# A nanobody against a Collierbacteria nucleotidyltransferase domain protein

The target is a polymerase beta nucleotidyltransferase domain-containing protein from Candidatus Collierbacteria.

Target sequence: MRTHKAPNPQLMAYFEKEILPLVPYELKTFDDRLNLAGLPQRKYFLFGSFAEGKPSLRSDVDVAVVFDDLEIVLSSAFYGLLGEKGMLTRIKGARVEMTLFDEDDIEIMRHENPGIREIKAERENISPERLG

Starting nanobody, numbered sequentially along the chain: QVQLVESGGGLVQAGGSLRLSCAASGFSFRPQAMAWYRQAPGKEREWVAAILPATGSTRYADSVKGRFTISRDNAKNTVYLQMNSLKPEDTAVYYCNVLTIDPGALFLHYWGQGTQVTVSA

The two are predicted to dock like this:
Amino acid sequence: MRTHKAPNPQLMAYFEKEILPLVPYELKTFDDRLNLAGLPQRKYFLFGSFAEGKPSLRSDVDVAVVFDDLEIVLSSAFYGLLGEKGMLTRIKGARVEMTLFDEDDIEIMRHENPGIREIKAERENISPERLG
Amino acid sequence: QVQLVESGGGLVQAGGSLRLSCAASGFSFRPQAMAWYRQAPGKEREWVAAILPATGSTRYADSVKGRFTISRDNAKNTVYLQMNSLKPEDTAVYYCNVLTIDPGALFLHYWGQGTQVTVSA
């Protein structure tokens, strides 16, 4: 049995106006680092409660990362610091959580999550005032 | 502290089976993939199988497809590797691995101590 969360229109309006336009900018920074590391092409999708229009005060901004060739990512010899750094990027206080998906998972998710939509990792017409 | 504890390795004849377990705990982050790697003497460590916790999706290296099955306990961060139709070339130390994404460090791998699998002819 699923629990149904009440909509929060004010939170959705704030997200769409203040947070969502900055998500491509933050993704571009992350995407550039993946390019420098030689990882395969990928796409990003907004999903989760914000994509479905049903956020709560505890909702993360959920971003799916989908690689063209996940096996290369899994076979990668990238070794980072063993870390306490579990926190992903924050945008105006909202936590952005990135989740790794198989390309086949995205097709299944589109069926079950009609609000899911692609986000391009780009720096578009974002003024310095919004960044800061 | 992050802890990855492998078990289930041993000596087995070719054609036999083994089941490896990895108990994973102590995360302050969400695992993006849980995986098995192996390293034979004198060779580089290689990826064997992975499961993506978000959906349960699985992937396998070509050398083990159809013979090995990775699975996860839904209630715990415990992963298994069922190894069937074992061959001498599967002889290696098998390592449990957890992968996460950290924008500052890209991908972070956490490793267990390893468990030895030896397949005799």

All structures and binding changes described here are computed predictions, not laboratory measurements.

## CDR2 and the middle of CDR3

The first mutant, Leu52His/Thr55Gly/Pro103Tyr, has far lower predicted affinity than its parent, the starting nanobody. In the parent's CDR2, Leu52 lies against target Leu70, Leu100, Phe101 and Asp102, while Thr55 meets target Phe101 and hydrogen-bonds to Asp105. In CDR3, Pro103 rests on target Leu88. The mutant cannot be placed reliably, so its contacts are unknown and no single edit can be blamed.

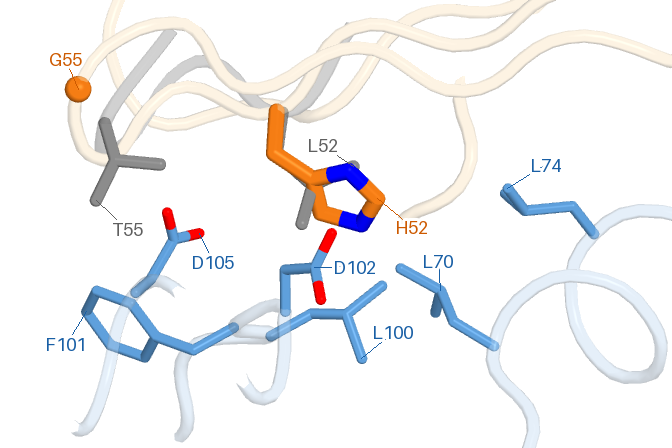
Leu52His and Thr55Gly laid onto the parent's pose near target Leu70, Leu100, Phe101 and Asp105, with old side chains gray, new ones orange and target residues blue. The close-ups each come from a single predicted structure, whose polar contacts are dashed; some don't hold up in repeat predictions, and the text doesn't count them.

Pro103Leu alone raises predicted affinity and becomes the parent. The leucine trades proline's contact with target Leu88 for Phe30, Val96 and Met98, and binder Leu106 also gains contact with target Phe30. A longer aliphatic side chain probably suits this hydrophobic patch between helix and strand.

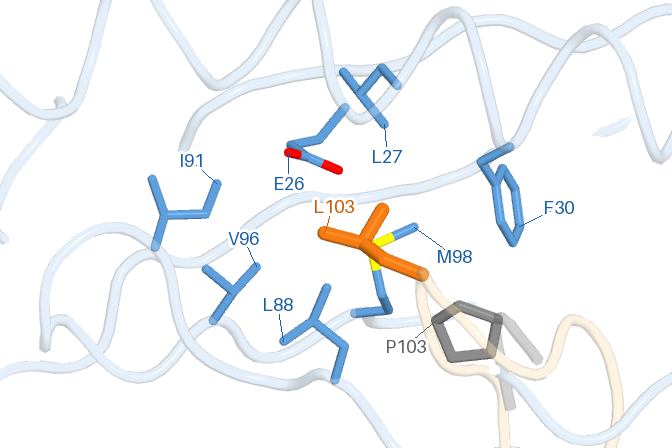
Pro103Leu with target Phe30, Leu88, Val96 and Met98.

## The target's strand and the Leu82 loop

Gln32Glu/Ala105Leu is predicted to be strongly deleterious. In CDR1, Gln32 hydrogen-bonds to the backbone of target Met98 and Leu100, whereas glutamate keeps only the Leu100 bond. This may reflect its inability to donate a hydrogen bond as an amide does. The CDR3 edit, which replaces contact with target Leu82 by contact with Lys85, could also contribute.

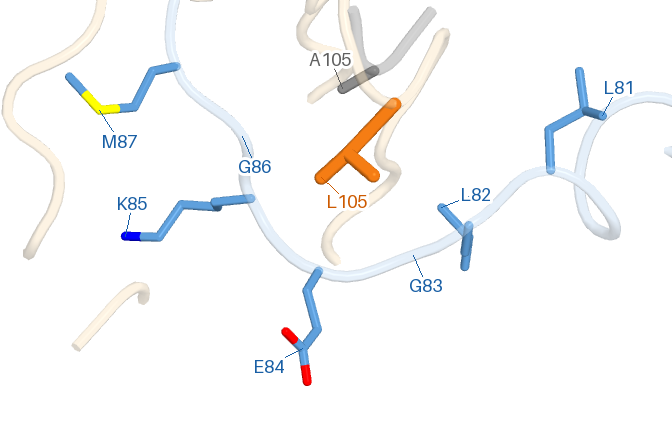
Ala105Leu with target Leu82 and Lys85.

Predicted affinity is also much lower for Leu52Met/Ile101Tyr/Leu108Ile. Binder Met52 retains target Leu70 and Leu100 but loses Phe101 and Asp102. In CDR3, Ile101 sits against target Phe30, Met98 and Leu100, while tyrosine leaves them and only grazes Leu88, Thr89 and Val96. Binder residue 108 brushes target Leu82 either way. The nanobody moves, suggesting that the new shapes together fit the hydrophobic surfaces poorly.

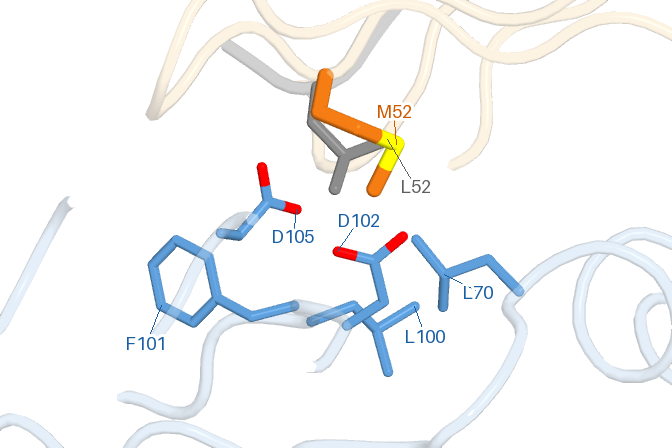
Leu52Met with target Leu70, Leu100, Phe101 and Asp102.

Arg30Gly/Ala105Leu/His109Tyr brings a large drop in predicted affinity. Binder Arg30 in CDR1 touches target Glu97, and His109 in CDR3 touches target Tyr79; neither replacement holds a lasting contact. Binder Leu105 meets target Leu82, as alanine does. The nanobody is again displaced, and its Gln32 loses the backbone hydrogen bonds. Although Ala105Leu recurs, it is never tested alone.

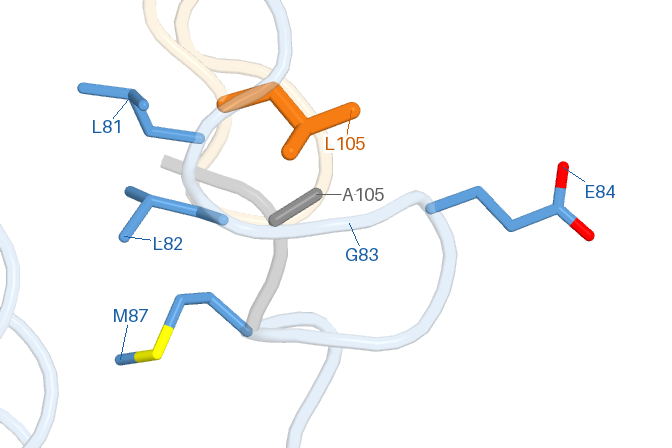
Ala105Leu with target Leu81, Leu82 and Gly83.

## CDR3 beside target Phe30 and Phe78

Leu106Trp is predicted to be deleterious. The binder's leucine contacts target Phe30, Arg33, Phe78 and Leu81, but tryptophan keeps only Arg33 and Leu81. Its broad, rigid ring may be too bulky to settle beside the phenylalanines.

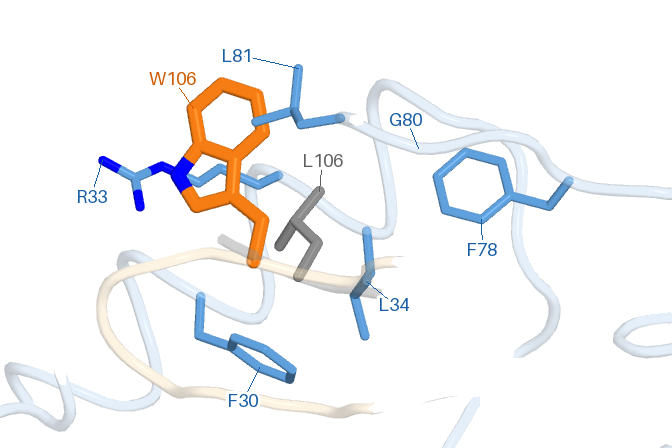
Leu106Trp with target Phe30, Arg33, Phe78 and Leu81.

With Leu106Gly/Phe107Leu, predicted affinity is higher, and this mutant becomes the parent. Binder Gly106 only skims target Phe30 and Leu81. Binder Leu107 keeps target Leu34 and Phe78, gives up Leu39, Phe67 and Val73, and forms a main-chain hydrogen bond with Leu81. Nearby, binder Asp102 gains a hydrogen bond to target Thr89, and binder Leu103 reaches target Glu26. The smaller residues together may let the loop seat better, offsetting the lost hydrophobic contacts.

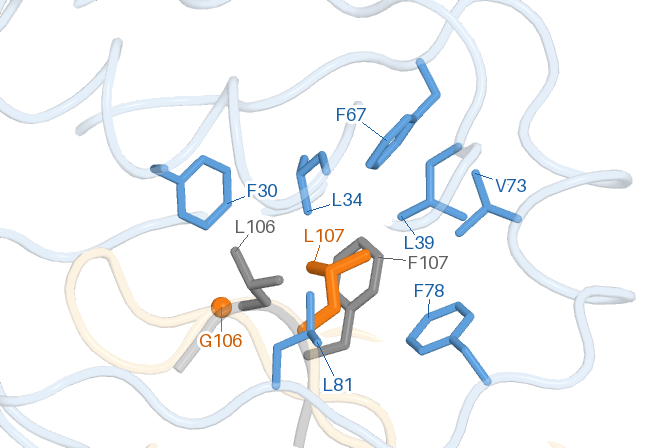
Phe107Leu and Leu106Gly with target Phe30, Leu34, Phe78 and Leu81.

## The surface around target Phe101 and Asp102

Leu52Asn lowers predicted affinity. Asparagine sustains none of leucine's contacts with target Leu70, Leu100, Phe101 and Asp102. Binder Ala54 and Thr55 also leave target Phe101, and binder Ser57 loses its hydrogen bond to target Asp102. Despite some gains elsewhere, this isolated edit suggests that leucine's nonpolar shape anchors CDR2.

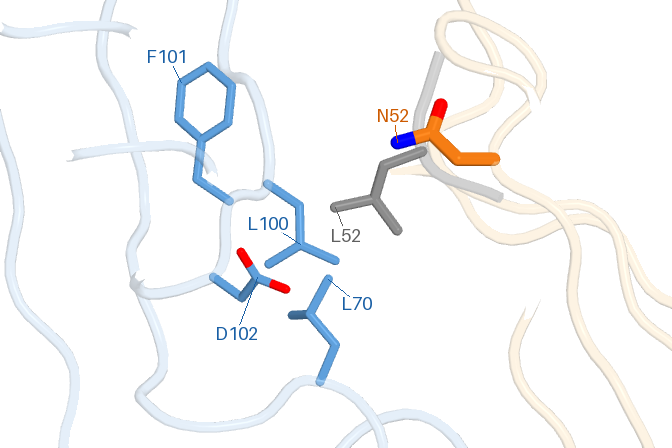
Leu52Asn with target Leu70, Leu100, Phe101 and Asp102.

Gln32Thr/Ala50Asp/Arg59Gln is predicted to be highly deleterious, and no dependable complex emerges. Besides removing the strand-binding glutamine, it changes CDR2 residues: Ala50, which touches target Leu74, and Arg59, which forms salt bridges with target Glu71, Asp102, Glu103 and Asp104. Adding a carboxylate beside leucine and removing a positive charge from an acidic patch are both plausible costs.

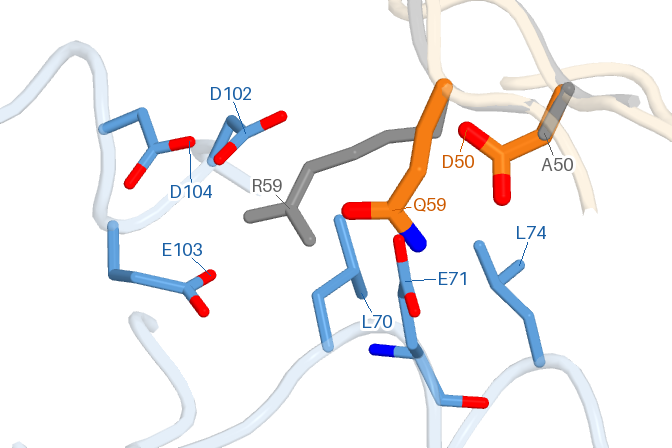
Arg59Gln and Ala50Asp laid onto the parent's pose near target Glu71, Leu74, Asp102, Glu103 and Asp104.

For Ser57Gly, predicted affinity is lower. This CDR2 serine hydrogen-bonds to target Asp102 and Asp105, while glycine makes no persistent contact. Binder Leu52 also loses target Leu100, Phe101 and Asp102, so the hydroxyl probably helps hold the whole loop in place.

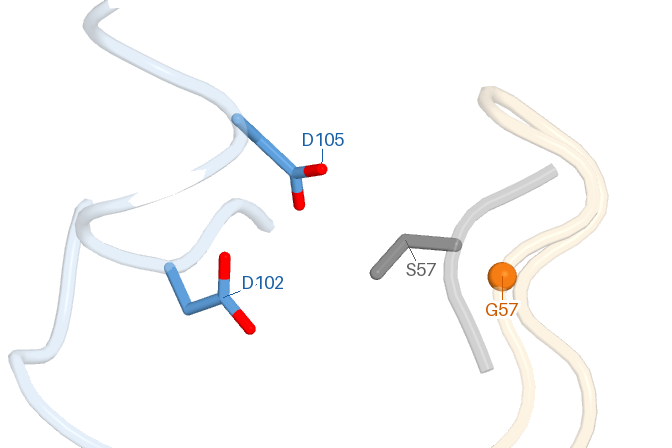
Ser57Gly with target Asp102 and Asp105.

## CDR3 between helix and strand

Leu103His is predicted to be deleterious. The binder's leucine now spans target Glu26, Leu27, Phe30, Thr89, Val96 and Met98, of which histidine retains only Thr89 and Met98. Binder Asp102 also loses its hydrogen bond to target Thr89. A flat, polar ring seems less suited to this largely hydrophobic site.

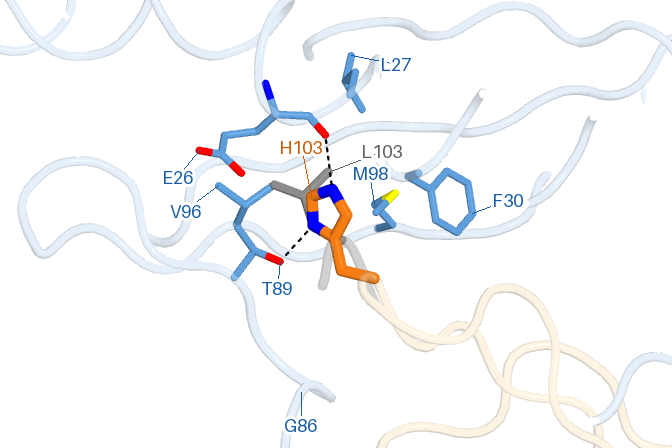
Leu103His with target Leu27, Phe30, Thr89, Val96 and Met98.

Leu99Ile is predicted to be neutral and is not retained. At the base of CDR3, leucine just reaches target Leu100, and isoleucine just reaches target Leu74. Such marginal contact may explain why either isomer serves.

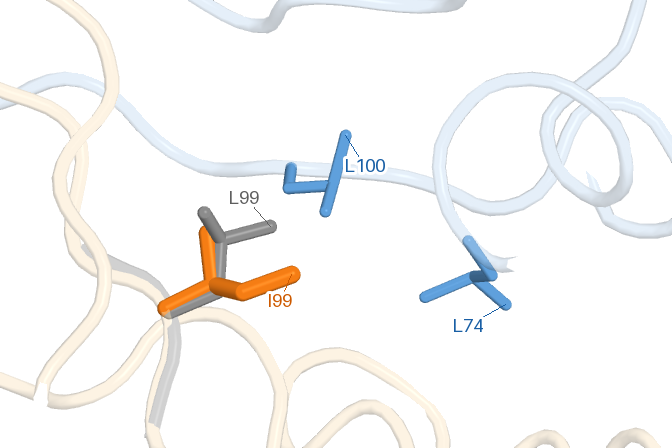
Leu99Ile with target Leu74 and Leu100.

## The target's Gly86 to Arg90 segment and flanking surfaces

Phe29Tyr/Gly104Arg/Leu108Thr is predicted to be beneficial and becomes the parent. In CDR1, Tyr29 extends phenylalanine's contact with target Met87 to Gly86 and Leu88, and hydrogen-bonds to the Met87 backbone. In CDR3, Arg104 keeps glycine's backbone hydrogen bonds to target Arg33 and Thr89, adding a salt bridge with Glu26 and a hydrogen bond to the Arg90 backbone. Binder Thr108 gives up leucine's contacts with target Gly80, Leu82 and Met87. The new polar bonds plausibly outweigh that loss, though the edits cannot be credited separately.

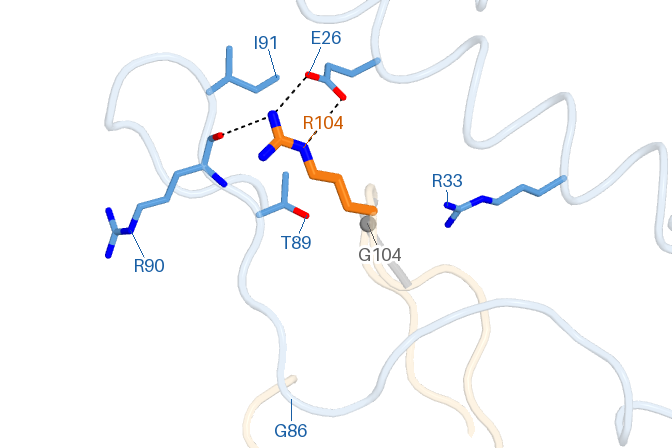
Gly104Arg with target Glu26, Arg33, Thr89 and Arg90.

Predicted affinity falls sharply with Thr55Lys/Arg104Pro. Binder Lys55 still meets target Phe101 and Asp105 but loses threonine's hydrogen bond. Binder Pro104, which has neither a charge nor a backbone NH, forfeits arginine's salt bridge and hydrogen bonds and touches target Thr29 instead. The nanobody changes position, and its Arg59 loses the bridges to target Glu103 and Asp104. Disruption of either loop could be responsible.

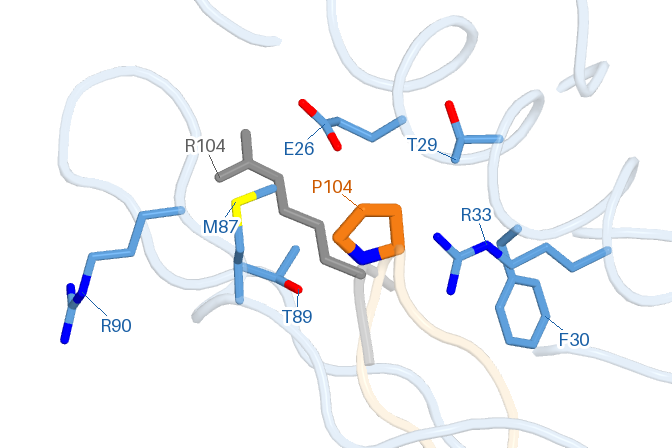
Arg104Pro with target Glu26, Thr29, Arg33, Thr89 and Arg90.

Leu52Pro/Leu99Phe/Tyr110Asp has much lower predicted affinity. Binder Pro52 abandons leucine's patch and only brushes target Asp105. In CDR3, Phe99 turns a marginal contact into packing with target Tyr79 and Leu100, and Asp110 forms a salt bridge with target Lys85, where tyrosine has no stable partner. These gains apparently cannot offset the losses, which include binder Tyr29's hydrogen bond and binder Ala50's contact with target Leu74.

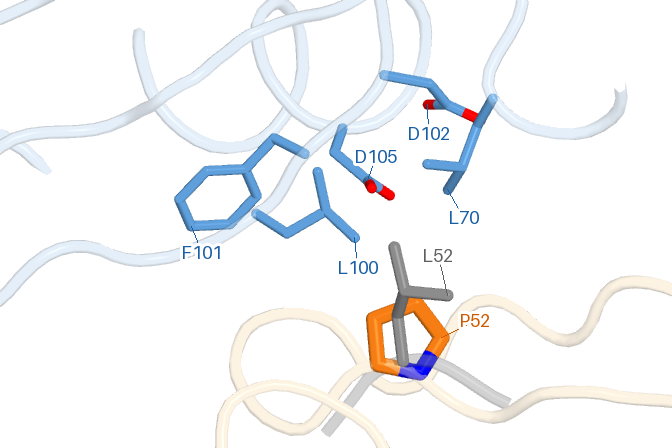
Leu52Pro with target Leu70, Leu100, Phe101, Asp102 and Asp105.

## What the target asks of a binder

The best design carries Phe29Tyr/Pro103Leu/Gly104Arg/Leu106Gly/Phe107Leu/Leu108Thr. Its interface is modelled with confidence, and its predicted affinity is far higher than that of the starting nanobody.

Final sequence: QVQLVESGGGLVQAGGSLRLSCAASGFSYRPQAMAWYRQAPGKEREWVAAILPATGSTRYADSVKGRFTISRDNAKNTVYLQMNSLKPEDTAVYYCNVLTIDLRAGLTHYWGQGTQVTVSA

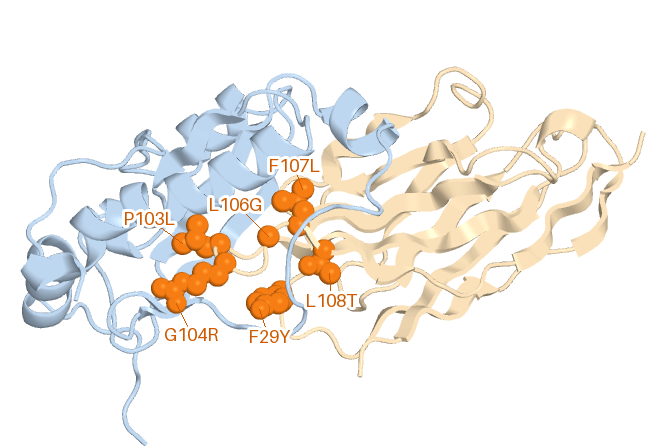
The final complex, with the target pale blue, the binder pale orange and side chains that differ from the start as orange spheres.

The predictions favor leucine at binder positions 52 and 103, facing the hydrophobic patches around target Leu100 and Phe101, and Phe30 and Met98, respectively. They also favor a hydroxyl at binder position 57 for target Asp102. Single edits support each of these choices.

Combined edits suggest keeping binder Gln32 for the target's strand backbone, Ile101 for its hydrophobic surface and Arg59 for the acidic loop at target Asp102 to Asp104. They also favor binder Gly106 with Leu107, and Tyr29 with Arg104, which reach the target backbone at Met87 and Arg90, with the arginine also pairing with target Glu26. Binder position 99 accepts leucine or isoleucine.

The predictions disfavor polar replacements for the anchoring leucines, tryptophan at binder position 106 and, less certainly, proline at binder position 52 or 104. Added bulk or a new salt bridge is not expected to help if it comes at the cost of these anchors.